Student: What is the target, and where is the site?

Tutor: It is an NLI interacting factor-like phosphatase from Bacteroidota, possibly just one domain. The site is a lysine-rich surface of helices, loops and a short stretch of strand. Every structure and outcome here is computed, and no affinity has been measured.

Student: The target sequence is: MLIFLDIDGVMVSGAIWKVPETLEDGFPMFLENAVKSLNSLLTEDTKIILSTSHRDRFTLTEWKQLFRRRGIEINKLDKFPSSHGLKKRKDEILEWFATHSRPENFVIIDDDKTLYGLPKDLKKHLVVTSPLVGLTRENLQEVEGLELEMA

The starting design, a 93-residue minibinder, is: SELERELEELERKAKEGGDPEELMIAYDLLVIKYMKTMDEKDEEAAAKALAIMALYLPGGRKVAKKMVEERDPEVREKLYKVLEKYGVKLPRN

Co-folded model of the target and the binder:
């Protein structure tokens, strides 16, 4: 399973009136529901590809430690190439699929509603979150073929 | 439809002075439900989702504008017309 994972509005609240607690790494605490939901999807063979605009703030090793500090163990982690903020998320996703072999099983998790403009063959793997709530188990249950563990 | 019934209930609660945060969450979740069917059905359903977003969600007008502008010109013009019926005028450029 390959997971394209955004963070803002997915793992961290997008509510502008809430100030999240920041941990020692200078990054916000993750939403409890998002941590539980992501952990229900993870297995030993899962690979996460970070699509977040924050991806260049940390190395892959630092990202793994950041996630571990928030209760998430990641075996395989990668991230999108640097875009310097110049590319729309939809274009970043399309470029990844144009330059890599298509995985047999994947999900795209993001709060960006413009991603509903993705081609049908990608859109059926799309989970759009409410940035006010973050990632939920219900979000993941709506995508066919996802296996969710009982935590 | 079930989605139209949900919208009517939310609009009623909003007029009655319901909790603003709970209403915003409920509106956002409803938008997501509408958008899941947007490519399969008529532009009326898509425009309703965009109108809810533009009227009731922070930053929703900006997102709605982006989504309309990414559509084919013929669909874009239909969406503008339906949005205006719901009282939403997006900047055209």
């Amino acid at each position: 399973m390959l997971i394209f994972l955004d963070i803002d509005g997915v793992m961290v609240s997008g509510a502008i009136w809430k100030v999240p607690e920041t941990l020692e790494d200078g990054f916000p605490m993750f939403l409890e529901n998002a941590v539980k939901s992501l952990n229900s999807l993870l297995t030993e063979d899962t690979k996460i590809i970070l699509s977040t605009s924050h991806r260049d703030r940390f190395t892959l090793t630092e990202w793994k430690q950041l996630f571990r500090r928030r209760g998430i163990e990641i075996n395989k982690l990668d991230k999108f190439p640097s875009s310097h903020g110049l590319k729309k998320r939809k274009d970043e996703i399309l470029e990844w699929f144009a330059t890599h072999s298509r995985p047999e099983n994947f999900v795209i998790i993001d709060d960006d509603k413009t991603l509903y403009g993705l081609p049908k063959d990608l859109k059926k793997h799309l989970v759009v979150t409410s940035p006010l709530v973050g990632l939920t188990r219900e979000n993941l249950q709506e995508v066919e073929g996802l296996e969710l563990e009982m935590a | 439809s079930e989605l139209e019934r949900e919208l009517e209930e939310l609009e009623r609660k909003a007029k009655e002075g319901g909790d603003p945060e709970e209403l915003m969450i409920a509106y956002d979740l409803l938008v997501i439900k509408y958008m899941k069917t947007m490519d399969e059905k008529d532009e009326e359903a898509a425009a309703k989702a965009l109108a809810i977003m533009a009227l009731y969600l922070p930053g929703g007008r900006k997102v709605a504008k982006k989504m309309v502008e990414e559509r084919d010109p013929e669909v874009r013009e239909k969406l503008y017309k339906v949005l205006e019926k719901y009282g939403v005028k997006l900047p055209r450029n």

It serves as the first parent, and mutations always name binder residues. What does M35Q+D39M do?

Tutor: The binder's Met35, on helix 2, packs against the target's Lys113 and Tyr116, while Asp39, in a loop, forms a salt bridge with Lys123. Predicted affinity falls sharply, and no reliable pose emerges. Losing nonpolar packing and a charge pair together may be responsible.

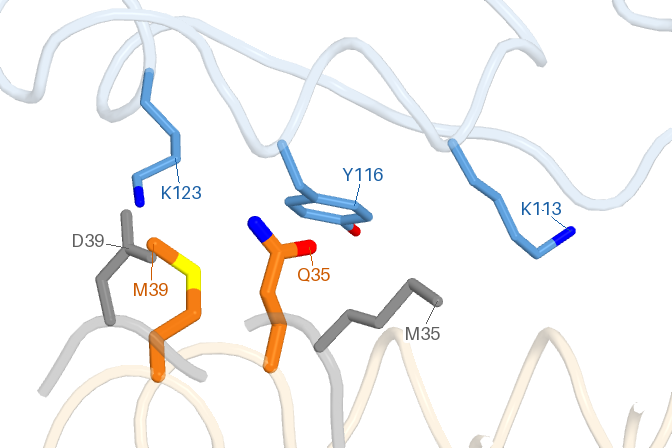
M35Q+D39M overlaid on the parent's pose near Lys113, Tyr116 and Lys123, with old side chains gray, new ones orange and target residues blue. Throughout, dashed lines are the polar contacts of just the one model drawn; a bond that most other predictions lack is treated as absent in the text.

Student: And I25L+M67E?

Tutor: Ile25, on helix 2, rests on the target's Leu132 and Val133; Met67, on helix 4, lies against Lys113 and Thr114. Predicted affinity falls steeply, leaving the pose uncertain. Leucine's different branching or glutamate's charge could disturb that packing.

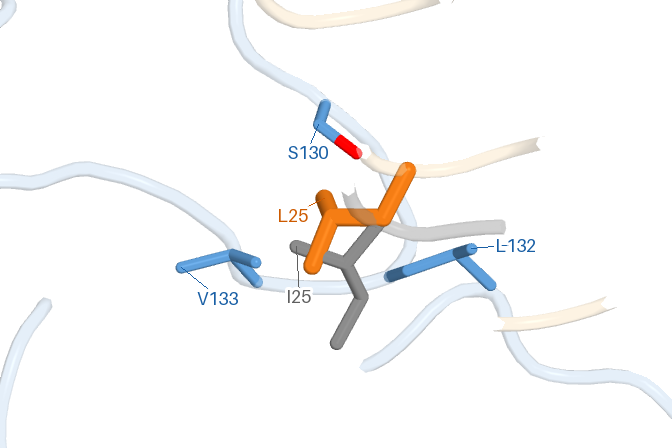
I25L beside the target's Ser130, Leu132 and Val133.

Student: What about I32L+V63E?

Tutor: Ile32, on helix 2, packs against the target's Ser130, and Val63, on helix 4, grazes Lys113 and Thr114. Predicted affinity falls. Leu32 reaches Lys113, Val128 and Ser130, but Glu63 sits near the target's Asp112, suggesting repulsion. The binder's Glu70 also loses its salt bridge to Lys90.

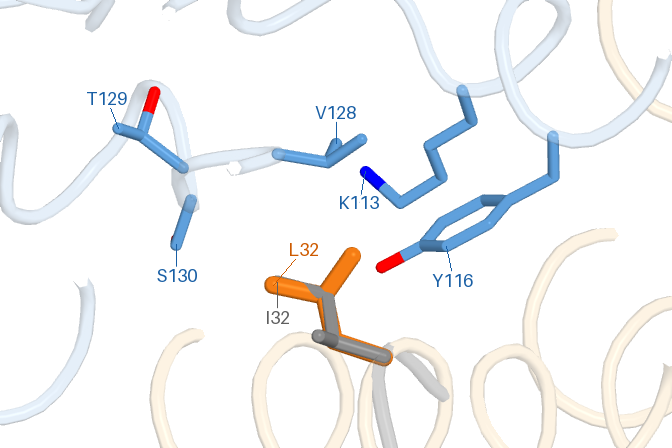
I32L with the target's Lys113, Val128 and Ser130.

Student: How does I32E+K36R fare?

Tutor: Ile32 covers the target's Ser130, and Lys36, on helix 2, pairs with Glu142. There is a large fall in predicted affinity, with no dependable pose. Arginine preserves the positive charge, so burying an acid at 32 is the likelier problem.

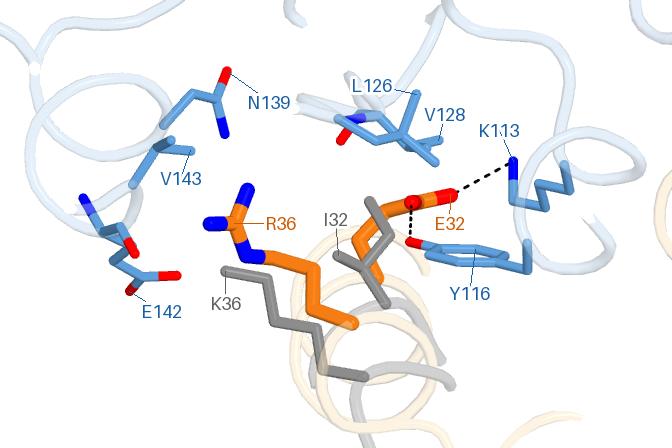
I32E+K36R near the target's Lys113, Val128 and Glu142.

Student: And K36H+M53F?

Tutor: Lys36 bridges to the target's Glu142, while Met53, on helix 3, packs against Lys113. Predicted affinity falls a long way, and the placement is unresolved. Short, mostly neutral histidine probably cannot keep the bridge, and phenylalanine may crowd Lys113.

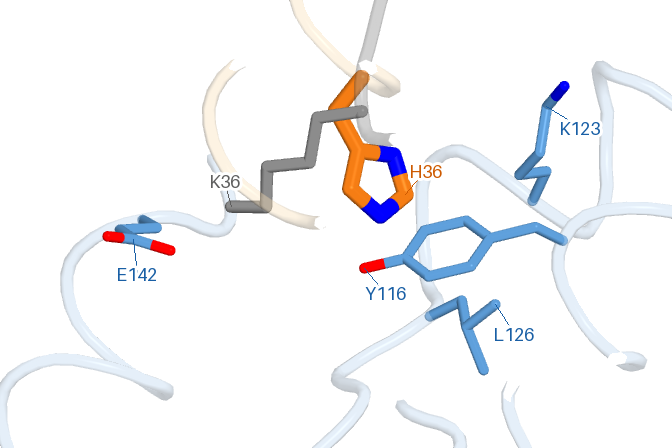
K36H overlaid on the parent's pose near Tyr116, Lys123 and Glu142.

Student: What happens with I25Y+D28H+I32Y+M35K?

Tutor: Asp28, on helix 2, forms a salt bridge with the target's Lys113 and hydrogen-bonds to Ser130. The other three pack against Leu132, Val133, Ser130, Lys113 and Tyr116. Predicted affinity falls heavily, without a credible pose. Added bulk and a more positive charge beside Lys113 could both contribute.

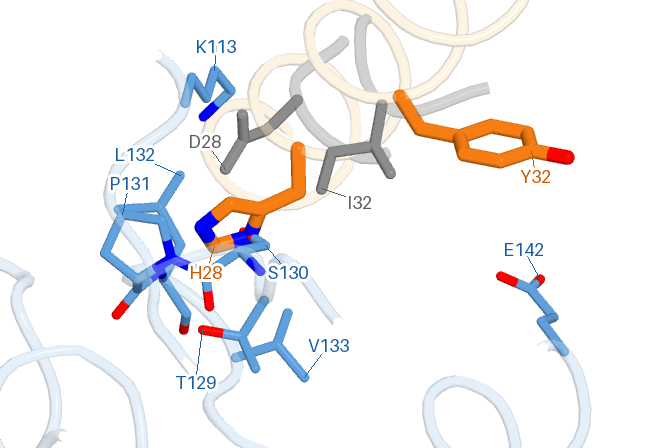
I32Y and D28H overlaid on the parent's pose near Lys113, Ser130 and Leu132.

Student: And L29K+V31A+K36R+E70D?

Tutor: On helix 2, Leu29 brushes the target's Ser130, Val31 packs against Lys113 and Lys36 pairs with Glu142. Glu70, on helix 4, pairs with Lys90. Predicted affinity falls sharply, and the pose is unreliable. Shortening residues 31 and 70 may weaken their contacts.

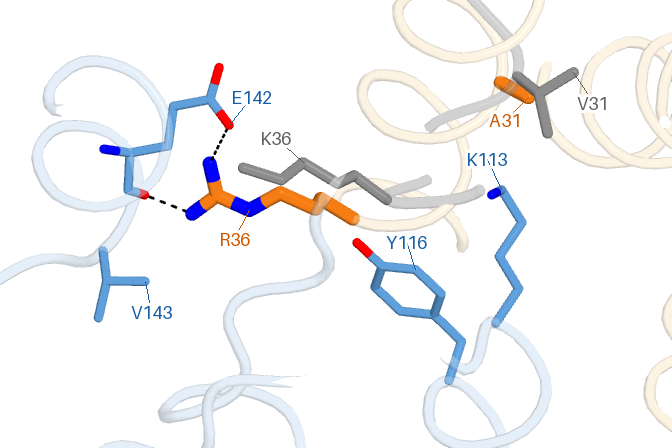
K36R and V31A near the target's Lys113, Tyr116 and Glu142.

Student: What of D28L+E70H?

Tutor: These acids pair with the target's Lys113 and Lys90, respectively. The fall in predicted affinity is large, with no settled pose. Removing both negative charges probably suits this basic surface poorly, and leucine's side chain cannot hydrogen-bond to Ser130.

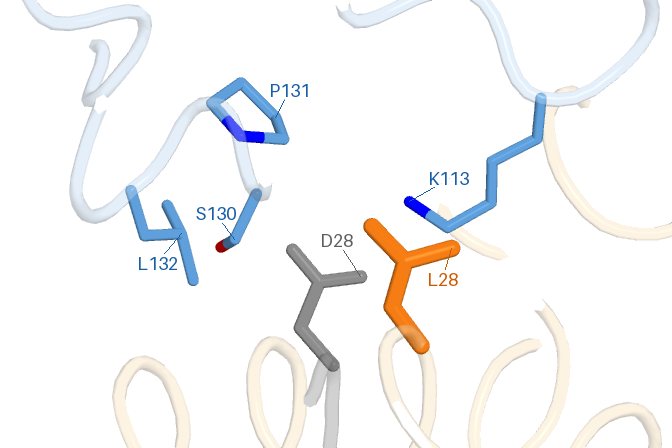
D28L overlaid on the parent's pose near Lys113 and Ser130.

Student: And M24I+I32K?

Tutor: Met24, on helix 2, leans on the target's Trp17, and Ile32 on Ser130. Predicted affinity falls steeply; no convincing arrangement appears. Lysine at 32 might repel the target's Lys113, though the loss of methionine's reach could also matter.

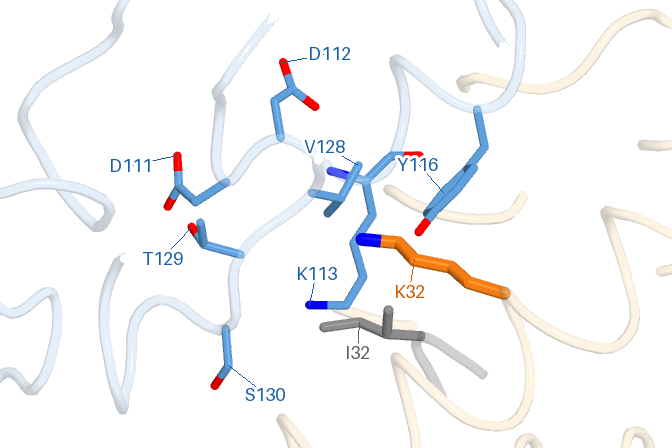
I32K overlaid on the parent's pose near Lys113, Val128 and Ser130.

Student: How about D28V+L29M+K36E+M67K?

Tutor: Asp28 and Lys36 bridge to the target's Lys113 and Glu142. Leu29 skims Ser130, and Met67 packs against Lys113 and Thr114. Predicted affinity falls far, and the pose is undetermined. Plausibly, two charge pairs give way to like charges facing Glu142 and Lys113.

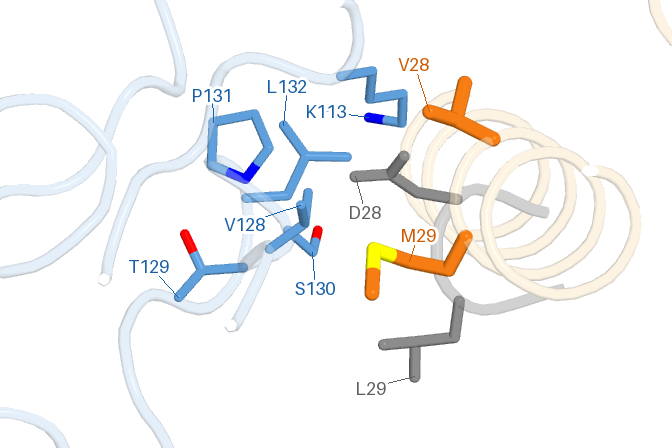
D28V and L29M overlaid on the parent's pose near Lys113 and Ser130.

Student: And I32N+M35E?

Tutor: Ile32 sits against the target's Ser130, and Met35 against Lys113 and Tyr116. The variant shows a steep fall in predicted affinity and no trustworthy pose. Polar groups may be costly to bury along this face of the helix.

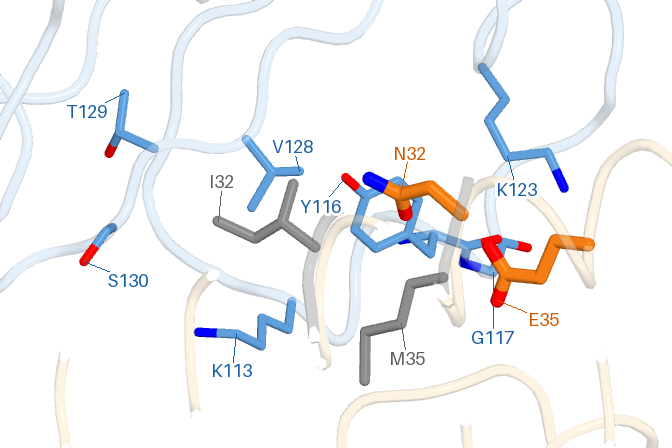
I32N+M35E overlaid on the parent's pose near Lys113, Tyr116 and Ser130.

Student: What does E21I+L29D do?

Tutor: Glu21, on helix 2, packs against the target's Trp17 and pairs with Lys18; Leu29 grazes Ser130. Predicted affinity falls greatly. Ile21 keeps Trp17 but cannot form the salt bridge, Asp29 still grazes Ser130, and Ile32 loses its packing there. Either loss might explain the result.

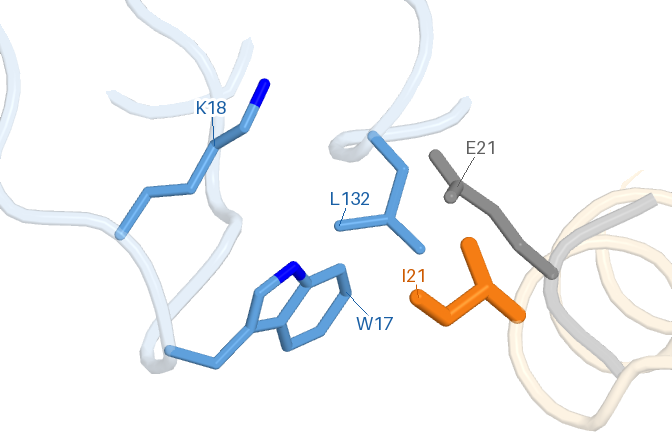
E21I with the target's Trp17, Lys18 and Leu132.

Student: And L29A+M35F+K36R+V63L?

Tutor: Leu29 and Val63 lightly touch the target, Met35 packs against Lys113 and Tyr116, and Lys36 pairs with Glu142. Predicted affinity rises, making this the new parent.

Phe35 packs against Tyr116. Arg36 lies along Lys123, Lys124, Leu126 and Val143, and hydrogen-bonds to the backbone of Lys124 and Glu142. Ala29 has no steady contact, and Leu63 grazes Lys113. The binder's Val31 gains Tyr116, Met38 makes a backbone hydrogen bond to Lys123, and Glu70 switches from Lys90 to Lys88, while Glu21 leaves Trp17. Aromatic packing and arginine's hydrogen bonds may help, but neither is isolated, and K36R also appears in two variants that fare poorly.

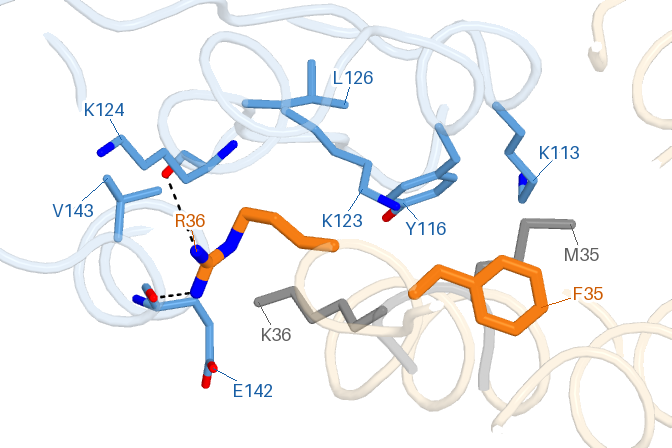
K36R and M35F with the target's Tyr116, Lys123, Lys124 and Glu142.

Student: From that parent, what about E21A+I25V+L63E+M67S?

Tutor: Glu21 pairs with the target's Lys18, Ile25 covers Leu132 and Val133, Leu63 brushes Lys113, and Met67 packs against Lys113 and Thr114. Predicted affinity falls sharply. Ala21 touches Trp17 and Val25 keeps its partners, but Glu63 has no steady contact and Ser67 only skims Thr114. Losing the salt bridge, methionine's packing and Met38's hydrogen bond probably outweighs small gains elsewhere.

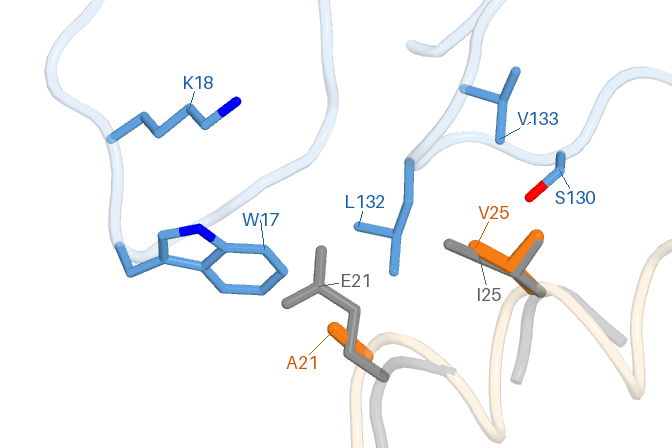
I25V and E21A with the target's Trp17, Lys18, Leu132 and Val133.

Student: And V31M+R36K+L63G+M67Y?

Tutor: Val31, Leu63 and Met67 surround the target's Lys113, while Arg36 hydrogen-bonds to the target's backbone. A large fall in predicted affinity follows, with the pose in doubt. Larger side chains may crowd Lys113, glycine may loosen helix 4, and lysine offers fewer hydrogen bonds.

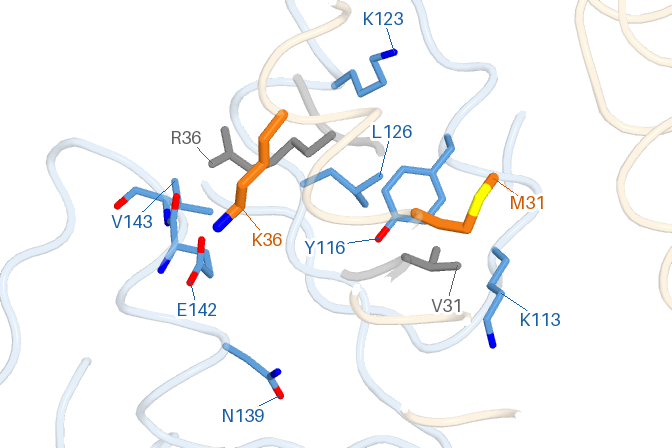
R36K and V31M overlaid on the parent's pose near Lys113, Tyr116 and Glu142.

Student: What about A29L+L63T?

Tutor: Ala29 has no steady partner, and Leu63 grazes the target's Lys113. Predicted affinity rises, and this variant becomes the parent. The restored Leu29 brushes Ser130, and Thr63 brushes Lys113 and Thr114. The binder's Glu21 and Met24 gain packing on Trp17, and Arg36 trades Lys123 for Glu142, while Val31 leaves Tyr116 and Ile32 leaves Thr129. The new side chains' faint contacts explain little; the binder may sit slightly differently.

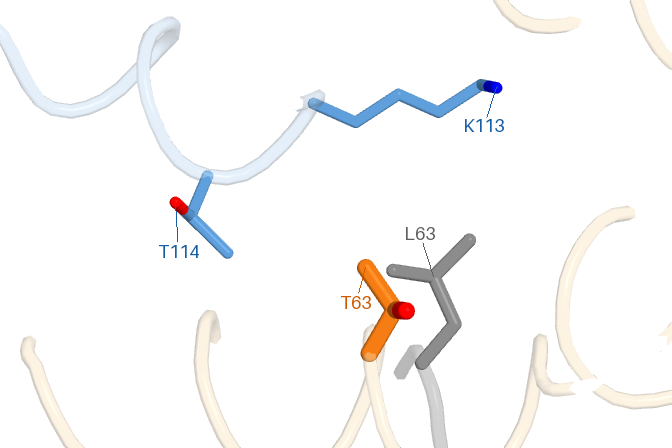
L63T beside the target's Lys113 and Thr114.

Student: And I25F+D28E?

Tutor: Ile25 packs against the target's Leu132 and Val133, and Asp28 links Lys113 and Ser130. Predicted affinity falls steeply, with no reliable pose. Glutamate keeps the charge, so its extra length or phenylalanine's bulk may spoil the fit.

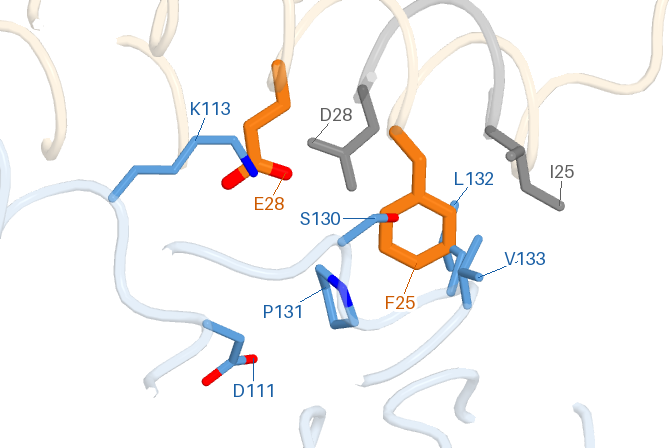
D28E and I25F overlaid on the parent's pose near Lys113, Ser130, Leu132 and Val133.

Student: How does V31M+M53Y fare?

Tutor: Both original residues pack against the target's Lys113. Predicted affinity falls heavily, and the placement is uncertain. Both replacements are larger, again suggesting limited room around that lysine.

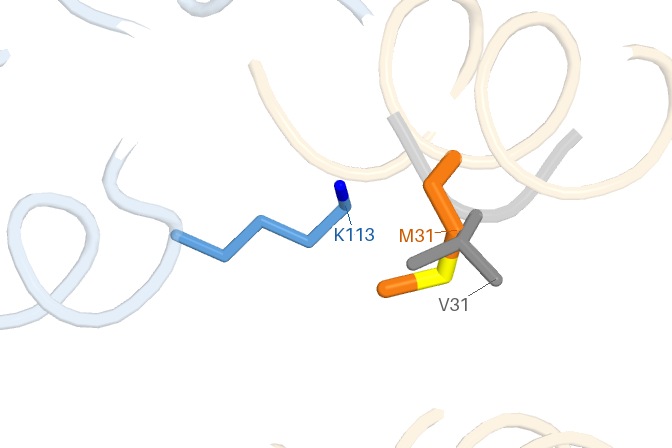
V31M beside the target's Lys113.

Student: Which design comes out best overall?

Tutor: The A29L+L63T variant, which differs from the start by M35F+K36R+V63T. Its predicted affinity is far higher than the start's, and its modelled interface is confident. Its sequence is: SELERELEELERKAKEGGDPEELMIAYDLLVIKYFRTMDEKDEEAAAKALAIMALYLPGGRKTAKKMVEERDPEVREKLYKVLEKYGVKLPRN

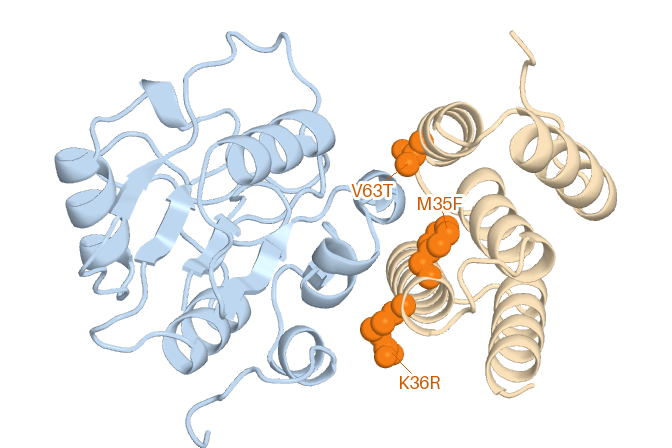
The final complex, with the target pale blue, the binder pale orange and side chains that differ from the start as orange spheres.

Student: What does this target want from a binder?

Tutor: Since mutations always come in groups, individual preferences are inferences. The predictions favor helix 2 carrying the interface, with Asp28 meeting the target's Lys113 and Ser130, and nonpolar Val31, Met53 and Met67 fitted around that lysine. They favor Met24 against Trp17, Ile25 against Leu132 and Val133, Ile32 against Ser130, and aromatic Phe35 against Tyr116.

At the edges they favor complementary charges: in the final model, the binder's Glu21, Arg36, Glu40 and Glu70 pair with the target's Lys18, Glu142, Lys123 and Lys90. They disfavor removing salt bridges, adding bulk around Lys113, putting polar residues at 32 or 35, and placing an acid at 63, near the target's Asp112.